The target was the addiction module antidote protein of the HigA family from Acidaminococcus.

Target sequence: MSNTIVYEDGTAFHPGSYLEDLLDDWQMTPAQFAHKLGKPLETVDQLLAGEIPVDLELASKLEEATEISAAAWLNLQFMFDEKVEAHKK

Starting nanobody sequence: EVQLVESGGGLVQPGRSLTLSCAASGFTSSDGNMTWYRQAPGKQRELVAFIFGSPTEVADSVKGRFTISRDNAKNSIYLQMNSLRPEDTALYYCAASDFLGPRRLNLKEYWGQGTQVTVSS

Predicted complex (target, then binder):
Amino acid sequence: MSNTIVYEDGTAFHPGSYLEDLLDDWQMTPAQFAHKLGKPLETVDQLLAGEIPVDLELASKLEEATEISAAAWLNLQFMFDEKVEAHKK
Amino acid sequence: EVQLVESGGGLVQPGRSLTLSCAASGFTSSDGNMTWYRQAPGKQRELVAFIFGSPTEVADSVKGRFTISRDNAKNSIYLQMNSLRPEDTALYYCAASDFLGPRRLNLKEYWGQGTQVTVSS
């Protein structure tokens, strides 16, 4: 799927879009990041595609791998979910 | 300037309770997301509790014992810690994050200096 959803009045960015930016900056492949993260490549591919949410466990792993806090990753997920929910009506 | 100031730490016996406070300035707690972390010596920091909008969550290790809350009038969050155990001994501090735009480069994170909690007989 897409880690970005475009609505008439704005765009929802899944945490996966932020990870994509980081990997681009680091010139790191999803497979290399999966190793750094300690998760299967499939999990990283799903995250980059916006197909799985960031929960507390994944946020903690992301903190270790990226030095962006677990709280920030969870906040990104919360903001994405709020934007998606606001457009279901 | 964003500042986060923790208070309420101390030395307590196992089984007792403490309430920690984190007062924010330069950052509105009702608009942002605030969390509690802890770090024991020689260990990685651990996210203990968070509140985003209305939902709250705590780490499994403290579930049933710790509760996070927010008082928007005082621009503060609190951590109620019950049934304290020696393994809860740590520096407890709050964090906030703010996203000034949709890209990673617009992320700002803020950290308090922390308040020490020591659980010992």
């Amino acid at each position: 799927m897409s880690n970005t959803i475009v609505y008439e009045d704005g765009t929802a960015f899944h945490p996966g879009s932020y990870l994509e930016d980081l990997l681009d900056d680091w010139q790191m492949t999803p497979a290399q990041f999966a190793h750094k993260l300690g998760k299967p490549l499939e999990t990283v591919d799903q995250l980059l595609a916006g197909e799985i949410p960031v929960d507390l466990e994944l946020a903690s792993k992301l903190e270790e791998a990226t030095e962006i806090s677990a709280a920030a990753w969870l906040n990104l997920q919360f903001m994405f979910d709020e934007k998606v929910e606001a457009h279901k009506k | 300037e964003v500042q986060l100031v923790e208070s309420g730490g101390g030395l307590v016996q196992p089984g007792r309770s403490l309430t920690l406070s984190c007062a924010a300035s330069g950052f509105t707690s009702s608009d942002g997301n605030m969390t509690w972390y802890r770090q024991a010596p020689g260990k990685q920091r651990e996210l203990v509790a968070f509140i985003f909008g209305s939902p709250t969550e705590v780490a499994d290790s403290v579930k049933g014992r710790f509760t996070i809350s927010r008082d928007n009038a005082k621009n503060s969050i609190y951590l109620q810690m019950n049934s304290l155990r020696p393994e809860d001994t740590a520096l407890y501090y709050c964090a906030a994050s703010d996203f000034l735009g949709p890209r990673r480069l617009n992320l700002k994170e803020y950290w308090g200096q922390g308040t020490q909690v020591t659980v010992s007989s």

All structures and outcomes reported here were computed rather than measured, and remain unverified predictions.

## Variant 1

The first variant carried p.Phe99Lys/p.Arg103Asn in the binder's CDR3 (numbered sequentially along the chain). Phe99 had rested against target Ala72, Asn75, Leu76 and Met79, while Arg103 formed a salt bridge with target Asp21. The variant ranked lower than the starting design. It could not be placed reliably on the target, possibly because it gave up both an aromatic contact and a charge pair.

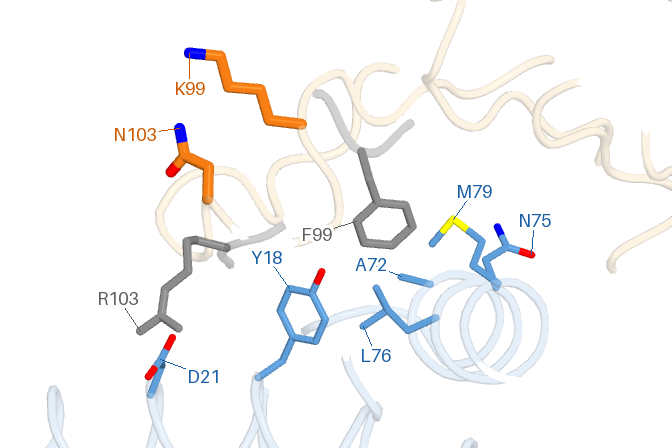
Mutations p.Phe99Lys/p.Arg103Asn near target Asp21, Asn75, Leu76 and Met79, with old side chains gray, new ones orange and target residues blue. Here and below, any dashes link polar atoms that lie close in one sampled model; the text goes by what most predictions agree on, which may be fewer bonds.

## Variant 2

In p.Phe52Tyr/p.Pro102Ile, the replaced CDR2 phenylalanine had contacted target Leu74, Asn75 and Phe78, and the CDR3 proline had touched target Phe13. The calculation disfavored the pair relative to the starting design. No dependable binding geometry emerged to explain why.

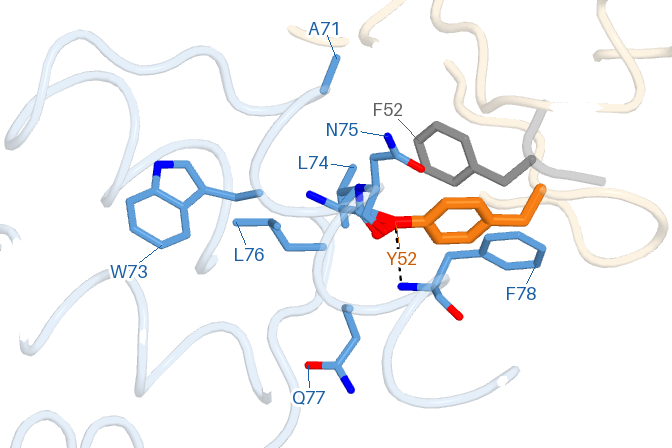
Mutation p.Phe52Tyr beside target Leu74, Asn75 and Phe78.

## Variant 3

The CDR3 pair p.Ser97Ala/p.Pro102Ile replaced a serine that touched target Ala72 and hydrogen-bonded to Asn75, along with the proline beside target Phe13. It underperformed the starting design in silico. Its placement was uncertain, although losing the serine hydroxyl may have contributed.

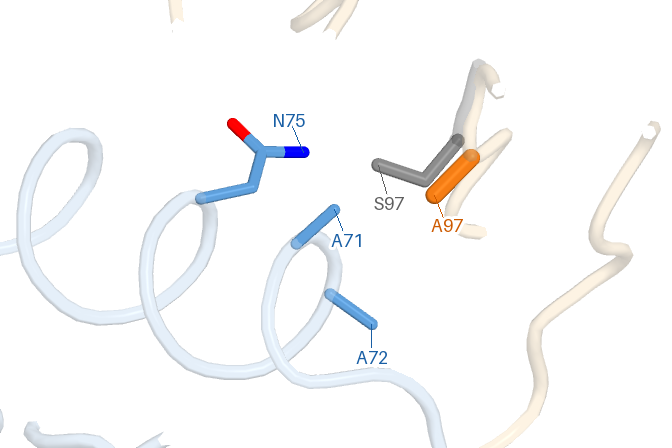
Mutation p.Ser97Ala with target Ala71, Ala72 and Asn75.

## Variant 4

Mutations p.Pro102Ile/p.Arg103Asn altered the CDR3 neighbors that met target Phe13 and Asp21, respectively. The variant was predicted to bind worse than the starting design. Its contacts were unresolved, but a neutral asparagine could not have reproduced arginine's salt bridge.

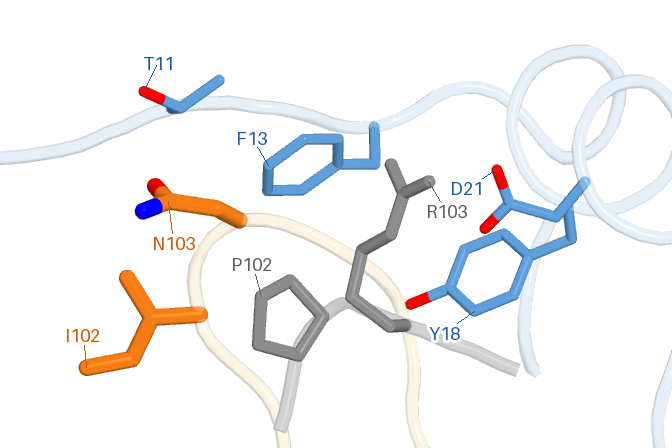
Mutations p.Pro102Ile/p.Arg103Asn, overlaid on the earlier design's pose, near target Phe13, Tyr18 and Asp21.

## Variant 5

Both mutations in p.Phe52Tyr/p.Pro55Arg lay in CDR2. Phe52 had contacted target Leu74, Asn75 and Phe78, whereas Pro55 had no stable partner. This variant ranked higher than the starting design and became the running best.

Tyr52 lay against target Asn75, Phe78, Met79 and Glu82, and Arg55 reached target Phe78 and formed a salt bridge with Asp81. Binder Phe50 exchanged target Leu56 for Ala71, Asn75 and Phe78, while binder Tyr37 lost hydrogen bonds to target Glu63 and Ala70. Fuller coverage of the target's aromatic ring and the added charge pair plausibly outweighed these losses.

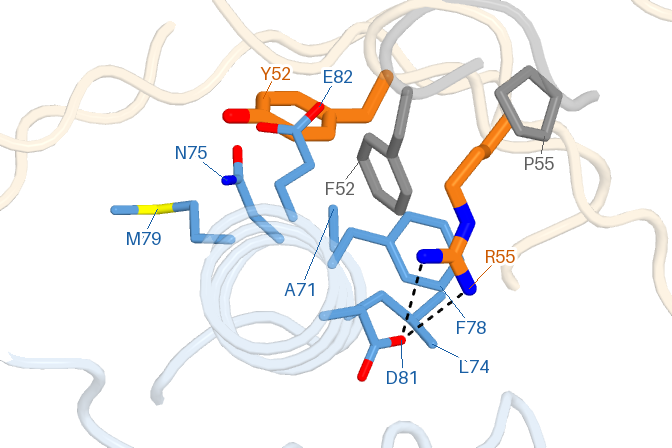
Mutations p.Phe52Tyr/p.Pro55Arg with target Asn75, Phe78, Asp81 and Glu82.

## Variant 6

The combination p.Tyr52Asn/p.Phe99His changed two aromatic residues: Tyr52, on target Asn75, Phe78, Met79 and Glu82, and Phe99, on target Ala72, Asn75, Leu76 and Met79. It ranked far below the running best. No reliable complex was obtained, and the smaller, more polar side chains probably covered this helical surface poorly.

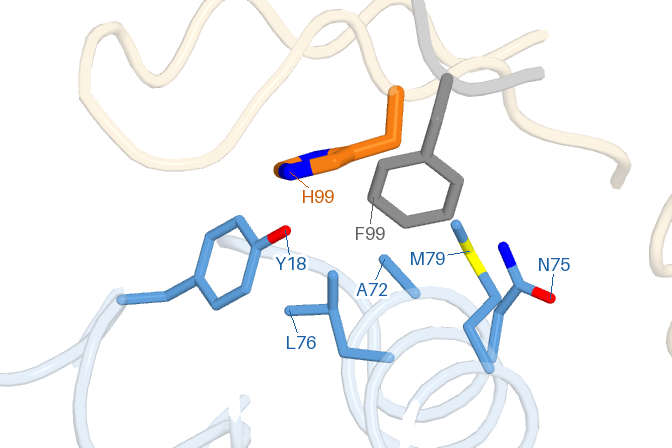
Mutation p.Phe99His among target Ala72, Asn75, Leu76 and Met79.

## Variant 7

With p.Arg55Phe/p.Phe99Ile, the binder exchanged the arginine contacting target Phe78 and Asp81 and the ring lying over target Leu76 and Met79. The calculation strongly disfavored this variant. Its pose was unsettled; the missing charge, or a branched side chain in place of a flat ring, could have been responsible.

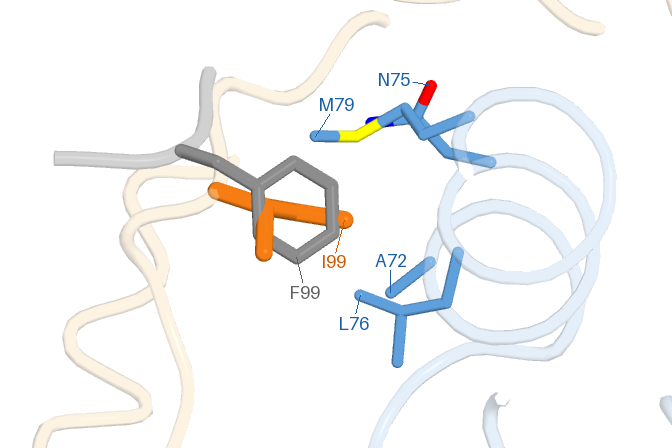
Mutation p.Phe99Ile facing target Ala72, Asn75, Leu76 and Met79.

## Variant 8

The pair p.Arg55Trp/p.Leu105Asp replaced the arginine on target Phe78 and Asp81, together with a CDR3 leucine that touched target Tyr18, Ile68 and Leu76. It underperformed the running best in silico. Trp55 still met target Phe78 but formed no salt bridge, and Asp105 made no lasting contact. Binder Asn33 also moved its hydrogen bond from target Asn75 to the Ala71 backbone. Lost charge pairing and hydrophobic packing were the likely costs.

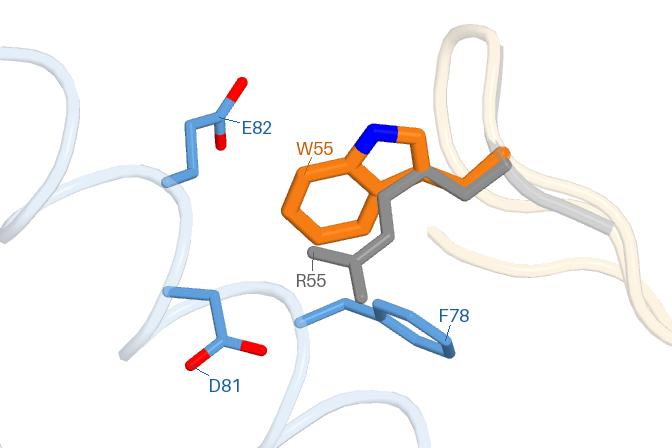
Mutation p.Arg55Trp beside target Phe78, Asp81 and Glu82.

## Variant 9

Mutations p.Thr35Leu/p.Arg55Met affected the CDR1 threonine resting on target Ala71 and the arginine paired with target Asp81. Predicted binding was much worse than for the running best. Without a trustworthy pose, possible crowding by leucine could not be separated from removal of the positive charge.

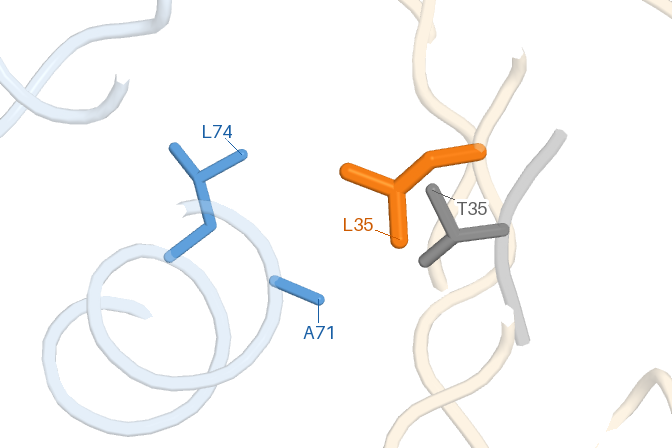
Mutation p.Thr35Leu near target Ala71 and Leu74.

## Variant 10

In p.Thr35Arg/p.Glu109His, the threonine on target Ala71 changed alongside a CDR3 glutamate hydrogen-bonded to target Ser69. The variant ranked far lower than the running best. Its contacts could not be assigned, but arginine may have been too bulky for the site, and histidine a poor substitute for the carboxylate.

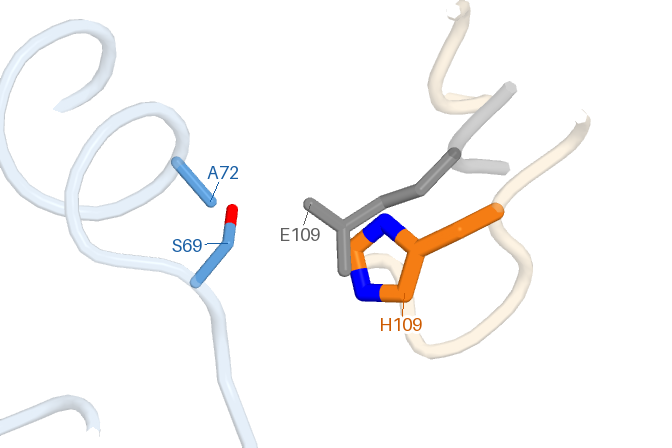
Mutation p.Glu109His with target Ser69 and Ala72.

## Variant 11

The combination p.Glu57Ile/p.Arg104Pro replaced a CDR2 glutamate lying against target Phe78 and a CDR3 arginine salt-bridged to target Asp25. It outperformed the running best in silico by a wide margin and was carried forward.

Ile57 contacted target Leu56, Leu74 and Phe78, whereas Pro104 had no persistent partner. Binder Arg55 switched its salt bridge from target Asp81 to Glu82, and binder Leu105 left target Ile68. Exchanging a charge for a nonpolar side chain at a hydrophobic patch was a plausible explanation, although proline may also have helped by restricting the loop.

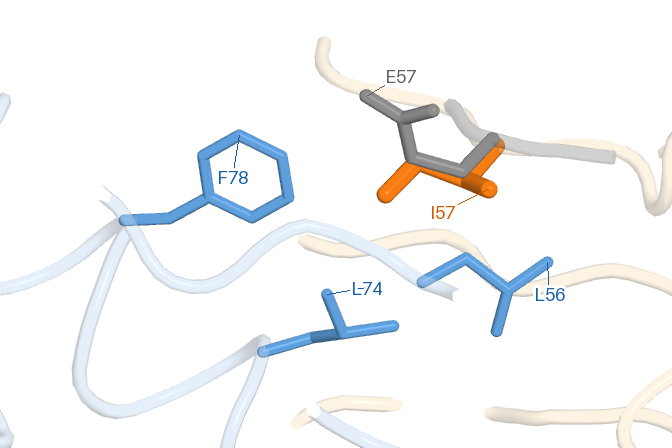
Mutation p.Glu57Ile among target Leu56, Leu74 and Phe78.

## Variant 12

Before p.Tyr52Val/p.Arg103His, Tyr52 had touched target Asn75, Phe78 and Met79 and hydrogen-bonded to Glu82, while Arg103 met target Phe13 and paired with Asp21. The variant was strongly disfavored by the calculation. Val52 retained only target Phe78, His103 merely grazed target Tyr18, and binder Asn33 lost its hydrogen bonds to target Asn75. Both replacements appeared too short to maintain the earlier interactions.

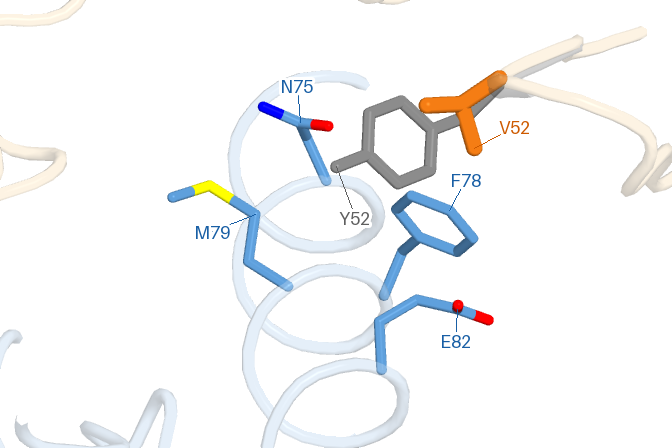
Mutation p.Tyr52Val facing target Asn75, Phe78, Met79 and Glu82.

## Variant 13

Mutations p.Asn33Thr/p.Phe50Tyr changed a CDR1 asparagine hydrogen-bonded to target Asn75 and a CDR2 ring surrounded by target Ala71, Leu74, Asn75 and Phe78. The pair ranked far below the running best. No convincing pose was found; threonine may have lacked the amide's reach, or the added tyrosine hydroxyl may have lacked room.

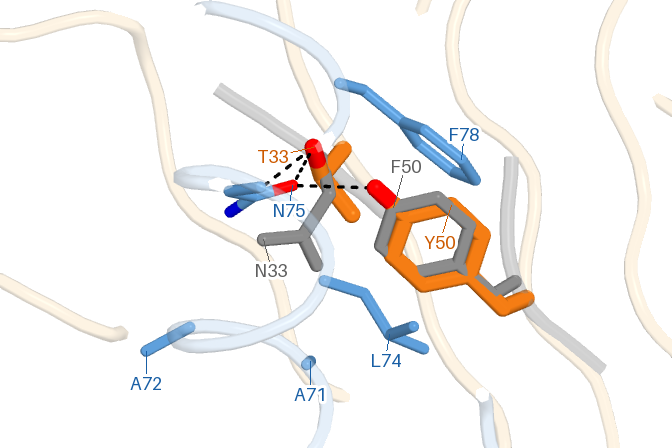
Mutations p.Asn33Thr/p.Phe50Tyr near target Ala71, Leu74, Asn75 and Phe78.

## Variant 14

The pair p.Phe99Lys/p.Pro102Ile replaced the ring on target Ala72, Asn75, Leu76 and Met79, and the proline that touched target Phe13 and made a backbone hydrogen bond to Tyr18. It was predicted to bind worse than the running best. Ile102 stayed on target Phe13 without that hydrogen bond. Lys99 formed a salt bridge with target Glu82 while binder Arg55 lost its own, suggesting that hydrophobic packing was surrendered for little electrostatic gain.

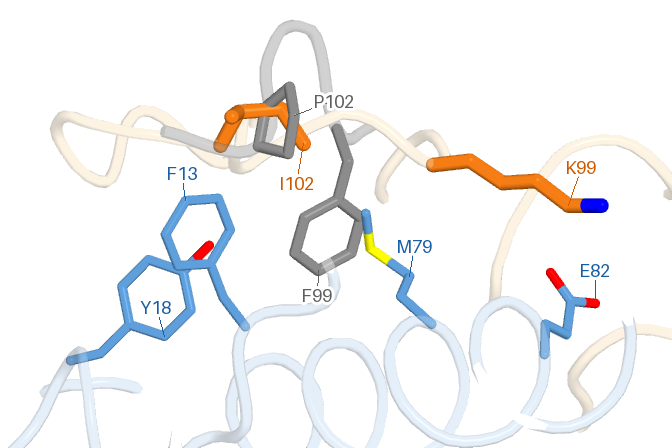
Mutations p.Phe99Lys/p.Pro102Ile, with the old binder overlaid on the new pose, near target Phe13, Tyr18, Met79 and Glu82.

## Variant 15

In p.Val58Tyr/p.Pro102Ile, a CDR2 valine without a stable contact changed together with the proline adjoining target Phe13 and Tyr18. The calculation favored this variant, which became the running best.

Ile102 touched target Phe13 and Met79 and kept the backbone hydrogen bond to Tyr18, while binder Tyr58 only brushed target Leu56. Binder Ile57 and Leu107 loosened from target Leu74 and Ala72, respectively. Broader nonpolar contact at position 102 may have helped, but isoleucine had also appeared in lower-ranking variants, and neither mutation was tested alone.

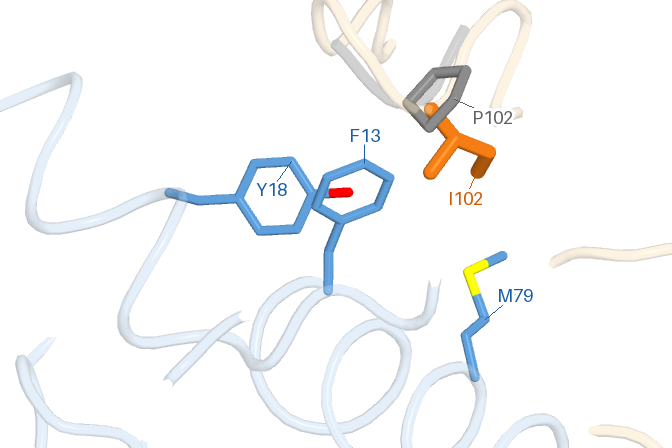
Mutation p.Pro102Ile with target Phe13, Tyr18 and Met79.

## Variant 16

The CDR3 mutations p.Phe99Lys/p.Leu107Asn replaced the ring on target Asn75, Leu76 and Met79 and a leucine in marginal contact with target Ile68 and Ala72. In silico, the variant greatly underperformed the running best. Lys99 kept only target Met79, Asn107 found no steady partner, and binder Asn33 and Ile102 lost backbone hydrogen bonds. The polar replacements probably unsettled the neighboring interface as well as their own sites.

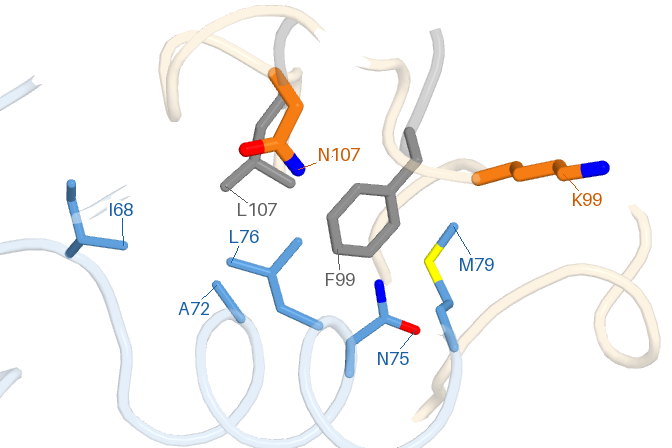
Mutations p.Phe99Lys/p.Leu107Asn beside target Ile68, Ala72, Leu76 and Met79.

## Variant 17

Also in CDR3, p.Asp98Thr/p.Leu105Arg changed an aspartate with no consistent target contact and the leucine on target Tyr18. The variant ranked lower than the running best. Neither new residue engaged the target stably, although binder Pro104 now met target Tyr18 and binder Leu107 settled against target Ile68 and Ala72. As with aspartate earlier, a charge at position 105 seemed a poor replacement for leucine's packing.

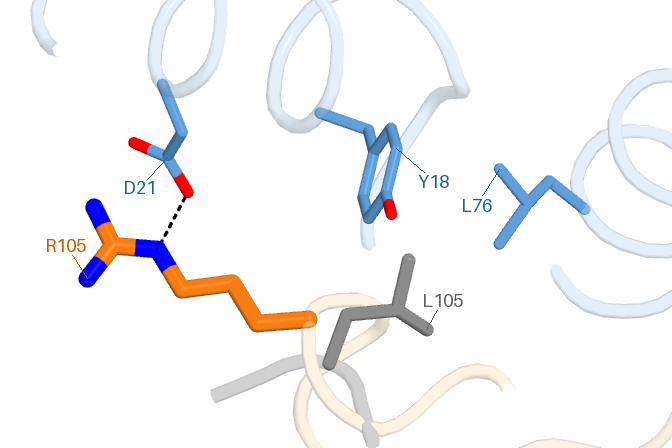
Mutation p.Leu105Arg near target Tyr18, Asp21 and Leu76.

## The resulting design

Variant 15 was the best overall and ranked far higher than the starting design. It carried p.Phe52Tyr/p.Pro55Arg/p.Glu57Ile/p.Val58Tyr/p.Pro102Ile/p.Arg104Pro.

Final sequence: EVQLVESGGGLVQPGRSLTLSCAASGFTSSDGNMTWYRQAPGKQRELVAFIYGSRTIYADSVKGRFTISRDNAKNSIYLQMNSLRPEDTALYYCAASDFLGIRPLNLKEYWGQGTQVTVSS

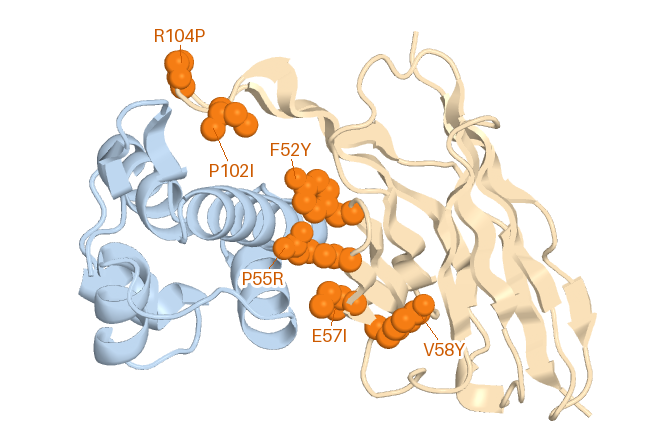
The final complex, with the target pale blue, the binder pale orange and the mutated side chains as orange spheres.

The predictions favored a binder that covered the target's helical surface from Ala71 to Glu82 with aromatic side chains, namely Phe50, Tyr52 and Phe99. Nonpolar binder residues extended this core: Ile57 on target Leu56 and Phe78, Leu105 on target Tyr18 and, in one favored combination, Ile102 on target Phe13 and Met79. Framework Tyr37, Leu47 and Trp111 added contacts but were never varied.

Around the core, the favored design matched target Asp21, Glu63 and Glu82 with binder Arg103, Arg45 and Arg55, respectively. It also kept hydrogen bonds from Asn33 to target Asn75 and from Glu109 to target Ser69, and a small Thr35 against target Ala71. Not every salt bridge was needed, since that of binder Arg104 disappeared in the largest predicted gain.

Because mutations came in pairs, preferences at single positions remained inferences. With that limit, the predictions argued against replacing binder Phe99, shrinking position 52, enlarging position 35, removing the arginine at 55 or 103, placing a charge at 105, or altering Asn33 and Phe50 together.